Researcher: The target is an HTH merR-type domain-containing protein: MSKIYTLSEVSRLMGASEPLILYWISLGRFPGVTLEEPVFRPDTKCVSPYGETLTIAEIEELYHQEQKRLGRDKPITLEEEIQILKDEIRYFEEKYGGPFEKTLGAKRELSSDEERDAVEWESLLRSLERRISNLNSQ

The starting minibinder is: SYEERLKKIANRAFEVYQKFKDDPENREKYKKEIEELAKEFKELLKKLEEKGEKPSFQLSFAQQVVEEVLEAIENN

Predicted complex (target, then binder):
Amino acid sequence: MSKIYTLSEVSRLMGASEPLILYWISLGRFPGVTLEEPVFRPDTKCVSPYGETLTIAEIEELYHQEQKRLGRDKPITLEEEIQILKDEIRYFEEKYGGPFEKTLGAKRELSSDEERDAVEWESLLRSLERRISNLNSQ
Amino acid sequence: SYEERLKKIANRAFEVYQKFKDDPENREKYKKEIEELAKEFKELLKKLEEKGEKPSFQLSFAQQVVEEVLEAIENN
């Protein structure tokens, strides 16, 4: 039996959200894949508007080659996780000009864009707190 | 990393584009959000290039969606 790929797996391989993959399916960018049953095969083609075609198998191979080149074939340490979280939080601190509690956290009303950022930013802060707590328990 | 943020920006631009399609009363608001995200994308992409980092294959899909969303909002 040929391997099948789920929507979640293709999303990871392409670095694109699942809604975006579904949108591309709806545009016919994955011949043979339907919205009702979004399953992919190794020979399923991804058609780009720039005329390039790659199969899911080729995309998977490119993904693995890149992960190996970047050294991501090993588990990351707790310290590395903490640094990644800090870098993601810094993105929001630079975008809004300060820490959460003085910026989005201090506003009475948020735009739709700001609400989405606030949810992600708060989630990052909670994750960071958990990771630091875990590190200190070692 | 720049690439992870670039991918997040592209996926977010698509999410805002879905709202643009589904909520015509706020189309100008969503159009402005998409234009800001696309500008942010371009600026971060320039920083990635200045560092000399080899872009991942996945970044080509991120660029594609940002370009497509920009084109789509201009046709409305």
């Amino acid at each position: 039996m040929s391997k099948i790929y789920t929507l979640s797996e293709v999303s990871r391989l392409m670095g694109a959200s699942e809604p975006l993959i579904l949108y591309w399916i709806s545009l016919g960018r994955f011949p043979g894949v339907t919205l009702e049953e979004p399953v992919f095969r190794p020979d399923t083609k991804c058609v780009s508007p720039y005329g390039e075609t790659l199969t899911i198998a080729e995309i998977e191979e490119l993904y693995h080659q890149e992960q190996k080149r970047l050294g991501r074939d090993k588990p990351i340490t707790l310290e590395e996780e903490i640094q990644i979280l800090k870098d993601e939080i810094r993105y929001f601190e630079e975008k809004y000009g300060g820490p959460f509690e003085k910026t989005l956290g201090a506003k009475r009303e948020l735009s739709s864009d700001e609400e989405r950022d606030a949810v992600e930013w708060e989630s990052l802060l909670r994750s960071l707190e958990r990771r630091i707590s875990n590190l200190n328990s070692q | 990393s720049y690439e992870e943020r670039l991918k997040k920006i592209a996926n977010r631009a698509f999410e805002v584009y879905q709202k643009f399609k589904d909520d015509p009363e706020n189309r100008e608001k969503y159009k402005k959000e998409i234009e800001e995200l696309a500008k942010e994308f371009k600026e971060l992409l320039k920083k990635l290039e200045e560092k000399g980092e080899k872009p991942s294959f996945q970044l080509s899909f991120a660029q594609q969606v940002v370009e497509e969303v920009l084109e789509a909002i201009e046709n409305n």

Modeller: Every structure and binding outcome here is a prediction, with no laboratory measurement behind it.

Researcher: The first trial makes F57->H and Q58->F in the binder's third helix. What happens?

Modeller: F57 rests against target I59 and L62, while Q58 contacts target M14 and G15 and hydrogen-bonds to the backbone of target R12 and L13. The pair underperforms in silico, so the starting design remains the parent, the one to build on. H57 hydrogen-bonds to target E52 and touches L54; F58 keeps only target M14. Losing the backbone bonds may hurt, but neither edit is isolated.

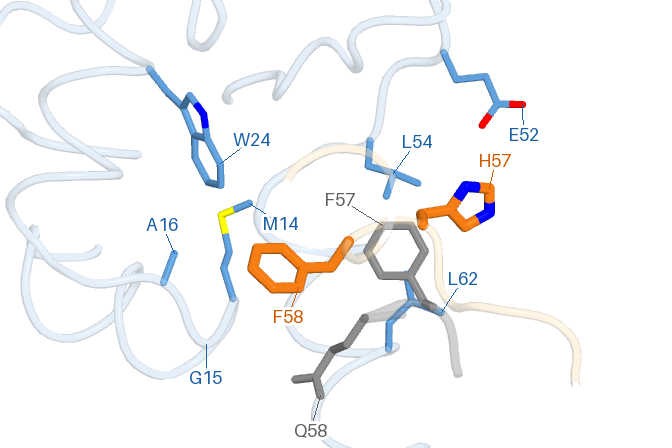
Binder F57->H and Q58->F near target M14, E52 and L54, with old side chains gray, new ones orange and target residues blue. The close-ups each come from a single predicted structure, whose polar contacts are dashed; the text goes by what most predictions agree on, which may be fewer bonds.

Researcher: What about F57->Y with Q63->K, in the same helix?

Modeller: F57 starts against target I59 and L62; Q63 has no consistent partner. This outperforms the parent in silico, and both edits carry forward. Y57 lies against target L62 and Y63 and hydrogen-bonds to the L13 backbone, while K63 stays unengaged. Combining packing with a hydrogen bond plausibly helps, though the lysine could contribute.

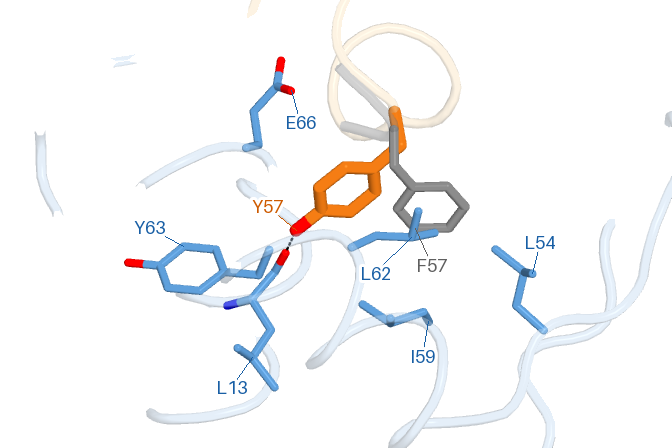
Binder F57->Y near target L13, L62 and Y63.

Researcher: And E67->D, further along helix 3?

Modeller: E67 only grazes target Y50. Predicted binding is about level, so the parent stays. The shorter aspartate hydrogen-bonds to that tyrosine, with no evident benefit.

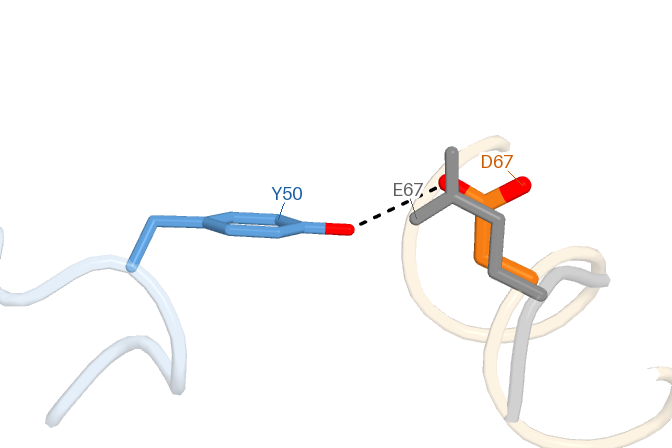
Binder E67->D beside target Y50.

Researcher: What does Y2->W do at the start of helix 1?

Modeller: Y2 brushes target Y91 and E94. The edit makes little difference in silico and is dropped. Tryptophan finds no lasting contact, suggesting a peripheral position.

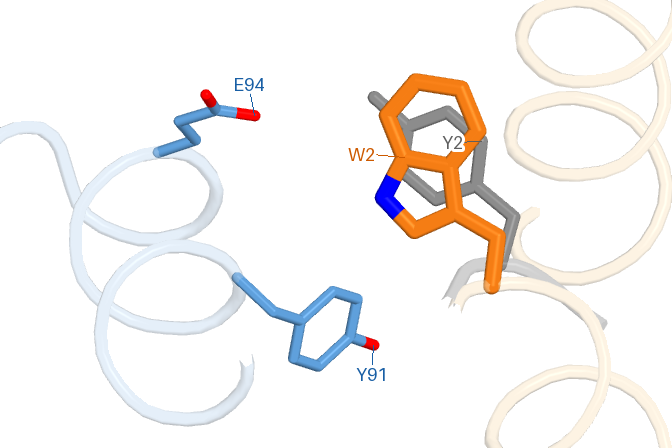
Binder Y2->W near target Y91 and E94.

Researcher: How about R5->F in helix 1 with E68->S in helix 3?

Modeller: R5 leans on target Y91 and F92 and forms a salt bridge with E120. E68 bridges to target R29 and hydrogen-bonds to W24. The result is a far poorer predicted binder. Neither replacement holds a contact, and binder N11 and E40 lose polar interactions too. Removing the charge pairs probably matters, though each edit's share is unknown.

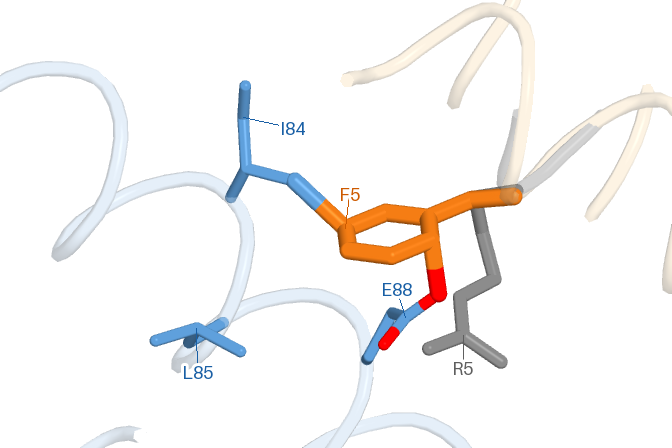
Binder R5->F near target I84, L85 and E88, with the old binder overlaid on the new pose.

Researcher: What happens with F14->L in helix 1?

Modeller: F14 nestles against target P19, L20 and Y23. Leucine underperforms in silico. It retains target L20 and Y23 but loses P19, so a smaller side chain seems to cover this hydrophobic patch less well.

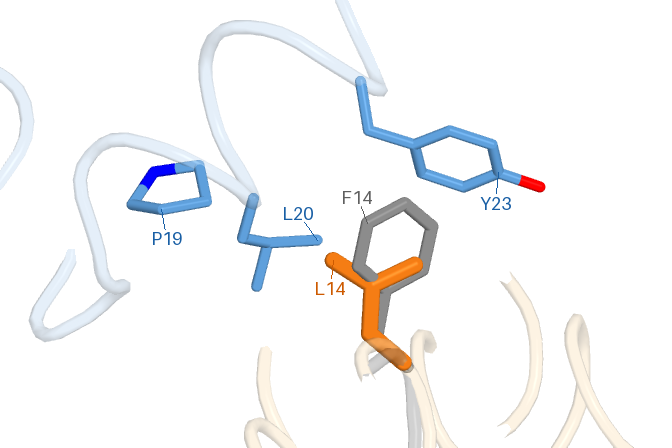
Binder F14->L near target P19, L20 and Y23, with the old binder overlaid on the new pose.

Researcher: And the charge reversal K21->E, later in that helix?

Modeller: K21 makes only glancing contact with target Y23. The variant roughly matches the parent in silico and is set aside. Glutamate has no steady partner, so charge here appears to matter little.

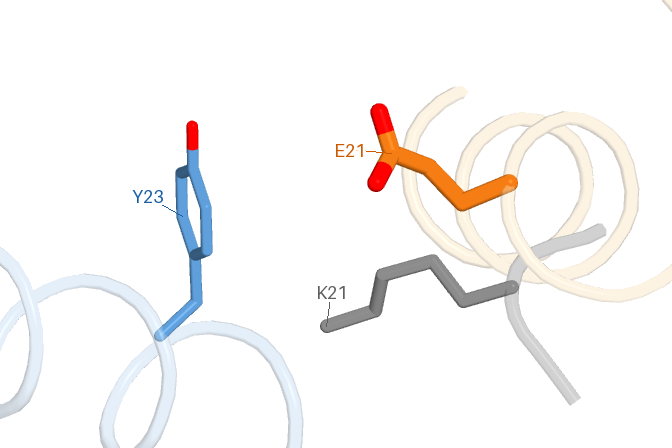
Binder K21->E beside target Y23.

Researcher: In helix 2, what does E36->I do?

Modeller: E36 sits against target D113, another negative charge. Predicted binding hardly moves, and E36 stays. Isoleucine removes that repulsion but scarcely reaches the aspartate, and binder E40 loses its hydrogen bond to target Y91. The effects may cancel.

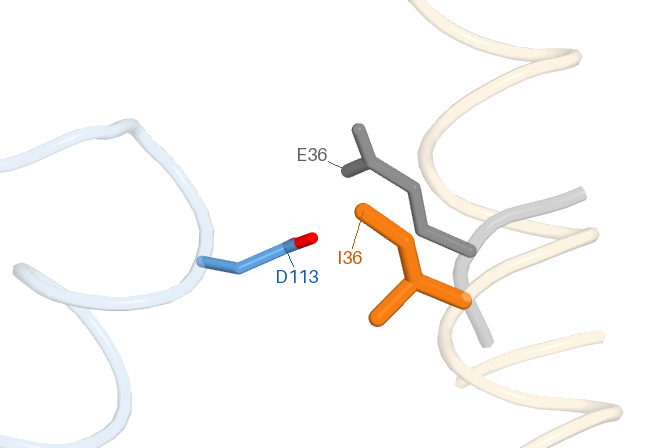
Binder E36->I beside target D113.

Researcher: What about S56->D, in the loop before helix 3?

Modeller: S56 rests on target E66. The designs come out about even in silico, so serine remains. Aspartate keeps the contact while bringing like charges together, which a loop may be flexible enough to tolerate.

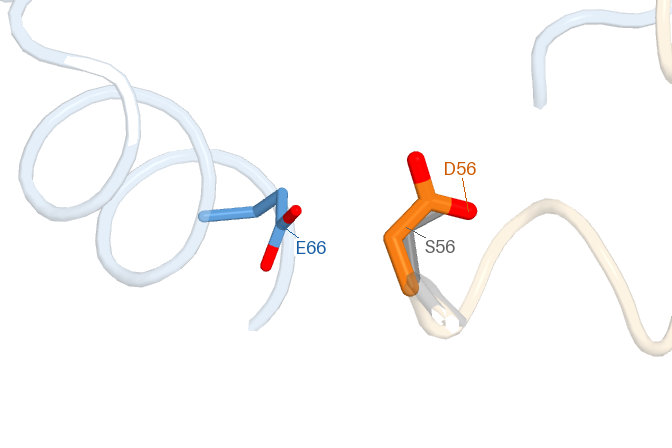
Binder S56->D beside target E66.

Researcher: Back in helix 1, how does E4->Y fare?

Modeller: E4 forms a salt bridge with target R72. There is no clear predicted change, and the parent stands. Tyrosine settles against target E88 instead, perhaps making up for the lost charge pair.

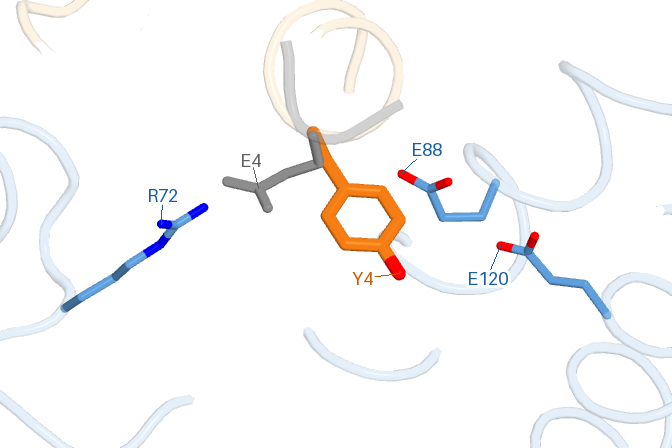
Binder E4->Y near target R72, E88 and E120.

Researcher: And F14->Y, which adds a hydroxyl to the ring?

Modeller: F14 covers target P19, L20 and Y23. Tyrosine gives a poorer predicted binder. It keeps those partners and even hydrogen-bonds to the P19 backbone, so its contacts do not explain the decline. Possibly the hydroxyl costs more to pull out of water than the bond repays.

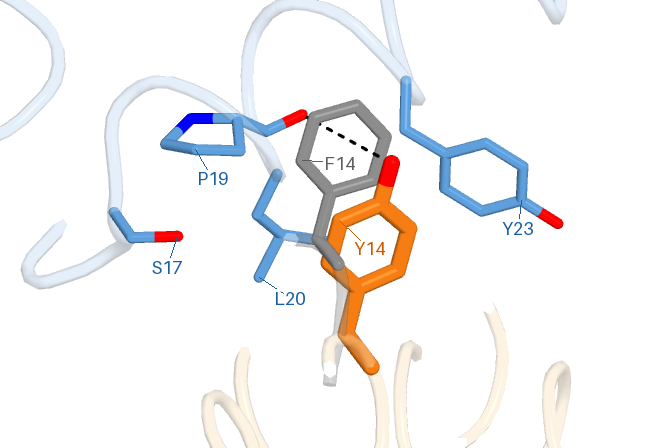
Binder F14->Y near target S17, P19, L20 and Y23.

Researcher: What comes of V65->T in helix 3?

Modeller: V65 lies against target L20. The edit outperforms the parent in silico and is kept. Threonine touches the same leucine, leaving the gain unexplained by contacts. Its valine-like shape may preserve packing while offering a hydroxyl near target W24.

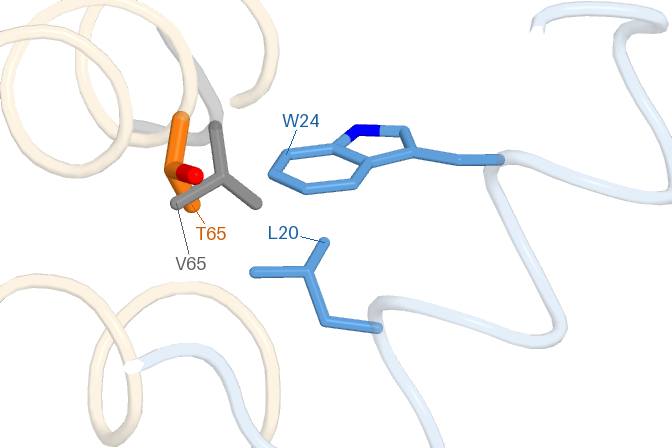
Binder V65->T near target L20 and W24.

Researcher: How about I9->Y with E15->N, both in helix 1?

Modeller: I9 just reaches target Y91, and E15 has no stable contact in this parent. Together they underperform by a wide margin in silico. Neither new residue gains a partner, but binder N11 loses its hold on target A16 and S17, including a backbone hydrogen bond. One or both edits may disturb how the helix sits.

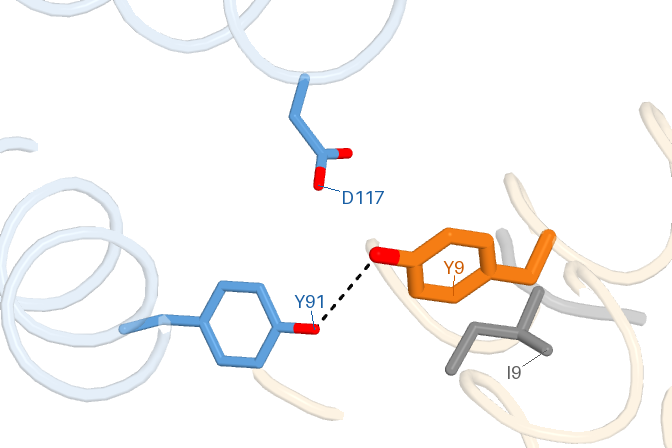
Binder I9->Y near target Y91 and D117.

Researcher: What does E40->A do in helix 2?

Modeller: E40 hydrogen-bonds to target Y91 and pairs with K95. Predicted binding stays much the same, and the edit is not adopted. Alanine loses both interactions, suggesting they contribute little overall, perhaps because water competes for them.

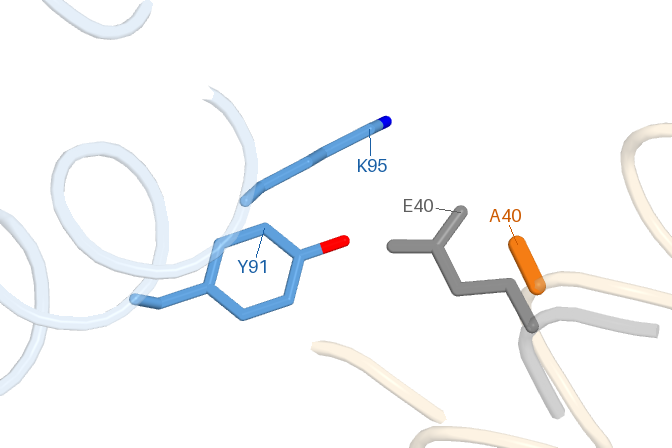
Binder E40->A near target Y91 and K95.

Researcher: And Y57->S in helix 3?

Modeller: Y57 contacts target L62, Y63 and the L13 backbone. Serine is about on par in silico, so tyrosine stays. S57 still touches target L62 and hydrogen-bonds to E66 through both backbone and side chain. Those bonds may compensate for the missing ring.

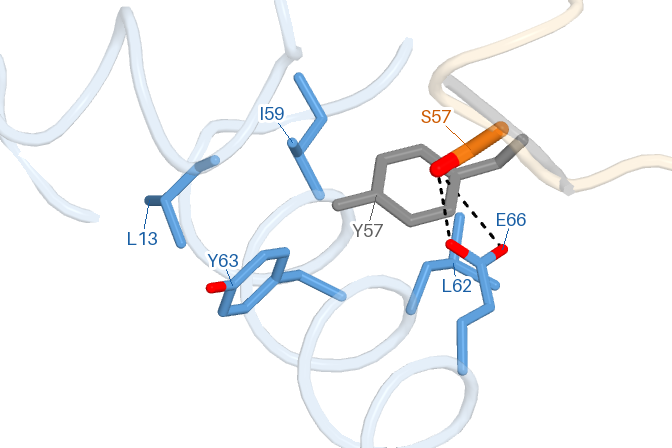
Binder Y57->S near target L13, L62, Y63 and E66.

Researcher: What happens with Q64->E, also in helix 3?

Modeller: Q64 skims target W24, R29, S48 and Y50. Glutamate makes a far better predicted binder, which becomes the parent. E64 forms a salt bridge with target R29 and rests on P49. Binder Y57 also trades target L13 and L62 for hydrogen bonds to the C46 and S48 backbone. The added charge likely anchors the helix at the arginine, and the rearrangement may help too.

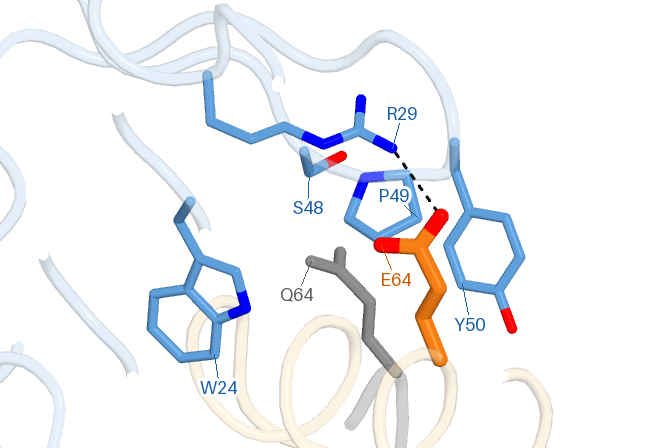
Binder Q64->E near target W24, R29, P49 and Y50.

Researcher: How does R5->Y fare in helix 1?

Modeller: R5 lies on target Y91 and bridges to E120. It is roughly a tie in silico, so arginine remains. Tyrosine sits against target E120 without a charge pair, suggesting this salt bridge is dispensable here.

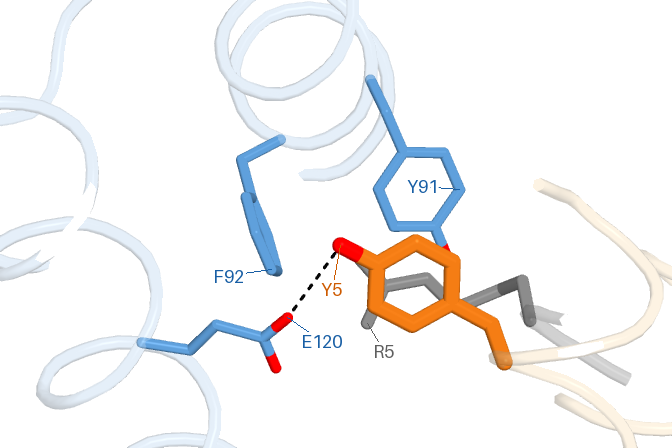
Binder R5->Y near target Y91, F92 and E120.

Researcher: What about F14->A in helix 1 with Y57->T in helix 3?

Modeller: F14 covers target P19, L20 and Y23; Y57 now engages target C46, S48, E52, L54 and I59. The combination underperforms heavily in silico. The binder shifts, A14 retains only target L20, and T57 turns to target L62 and E66. Binder F61 also loses target W24 and R29. Removing both rings probably unseats the interface, though their effects cannot be separated.

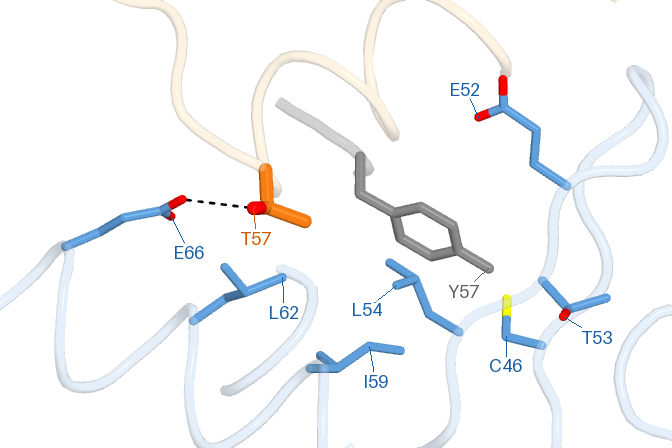
Binder Y57->T near target C46, E52, L62 and E66.

Researcher: And K7->M with R12->Q, in the binder's first helix?

Modeller: K7 brushes target M14 and G15, while binder R12 presses against the likewise positive target R116. The prediction is essentially unchanged, and neither edit is kept. M7 adds faint contacts with target A16 and W24; Q12 only grazes target R116. Reduced repulsion may offset reduced packing.

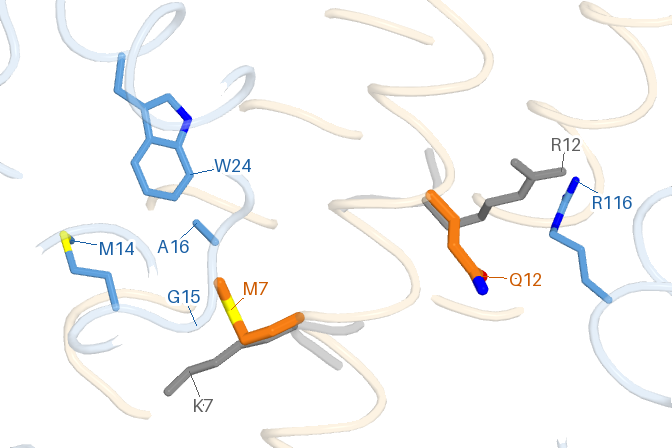
Binder K7->M and R12->Q near target M14, G15, W24 and R116.

Researcher: Which design is best overall?

Modeller: The one carrying F57->Y, Q63->K, Q64->E and V65->T, a far better predicted binder than the start, with a confidently modelled interface: SYEERLKKIANRAFEVYQKFKDDPENREKYKKEIEELAKEFKELLKKLEEKGEKPSYQLSFAKETVEEVLEAIENN

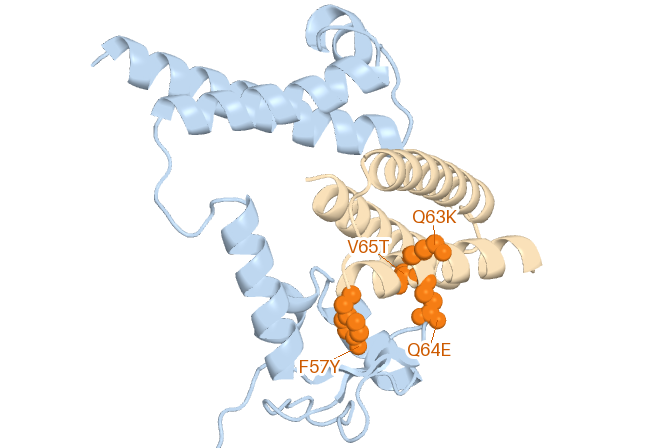
The final complex, with the target pale blue, the binder pale orange and side chains that differ from the start as orange spheres.

Researcher: So what does this target want from a binder?

Modeller: The predictions favor an interface carried by binder helices 1 and 3. On helix 1, they favor phenylalanine at 14 against target P19, L20 and Y23, with binder N11 hydrogen-bonded to the nearby target backbone.

On helix 3, they favor glutamate at 64 opposite target R29, and threonine at 65, which touches target L20 and, in the final model, hydrogen-bonds to W24. Position 57 seems to suit a side chain that both packs and hydrogen-bonds, such as tyrosine, although serine matched it in an earlier parent. Binder F61 spreads over target M14, W24, R29 and C46 through P49, while binder Q58 and E68 supply hydrogen bonds, but none of these was edited alone.

The predictions argue against shrinking binder F14 or adding a hydroxyl to it, and against combined edits that strip the polar contacts of binder N11, Q58 or E68. They show little to gain from the charge changes tried at binder positions 4, 21, 36, 40 and 56.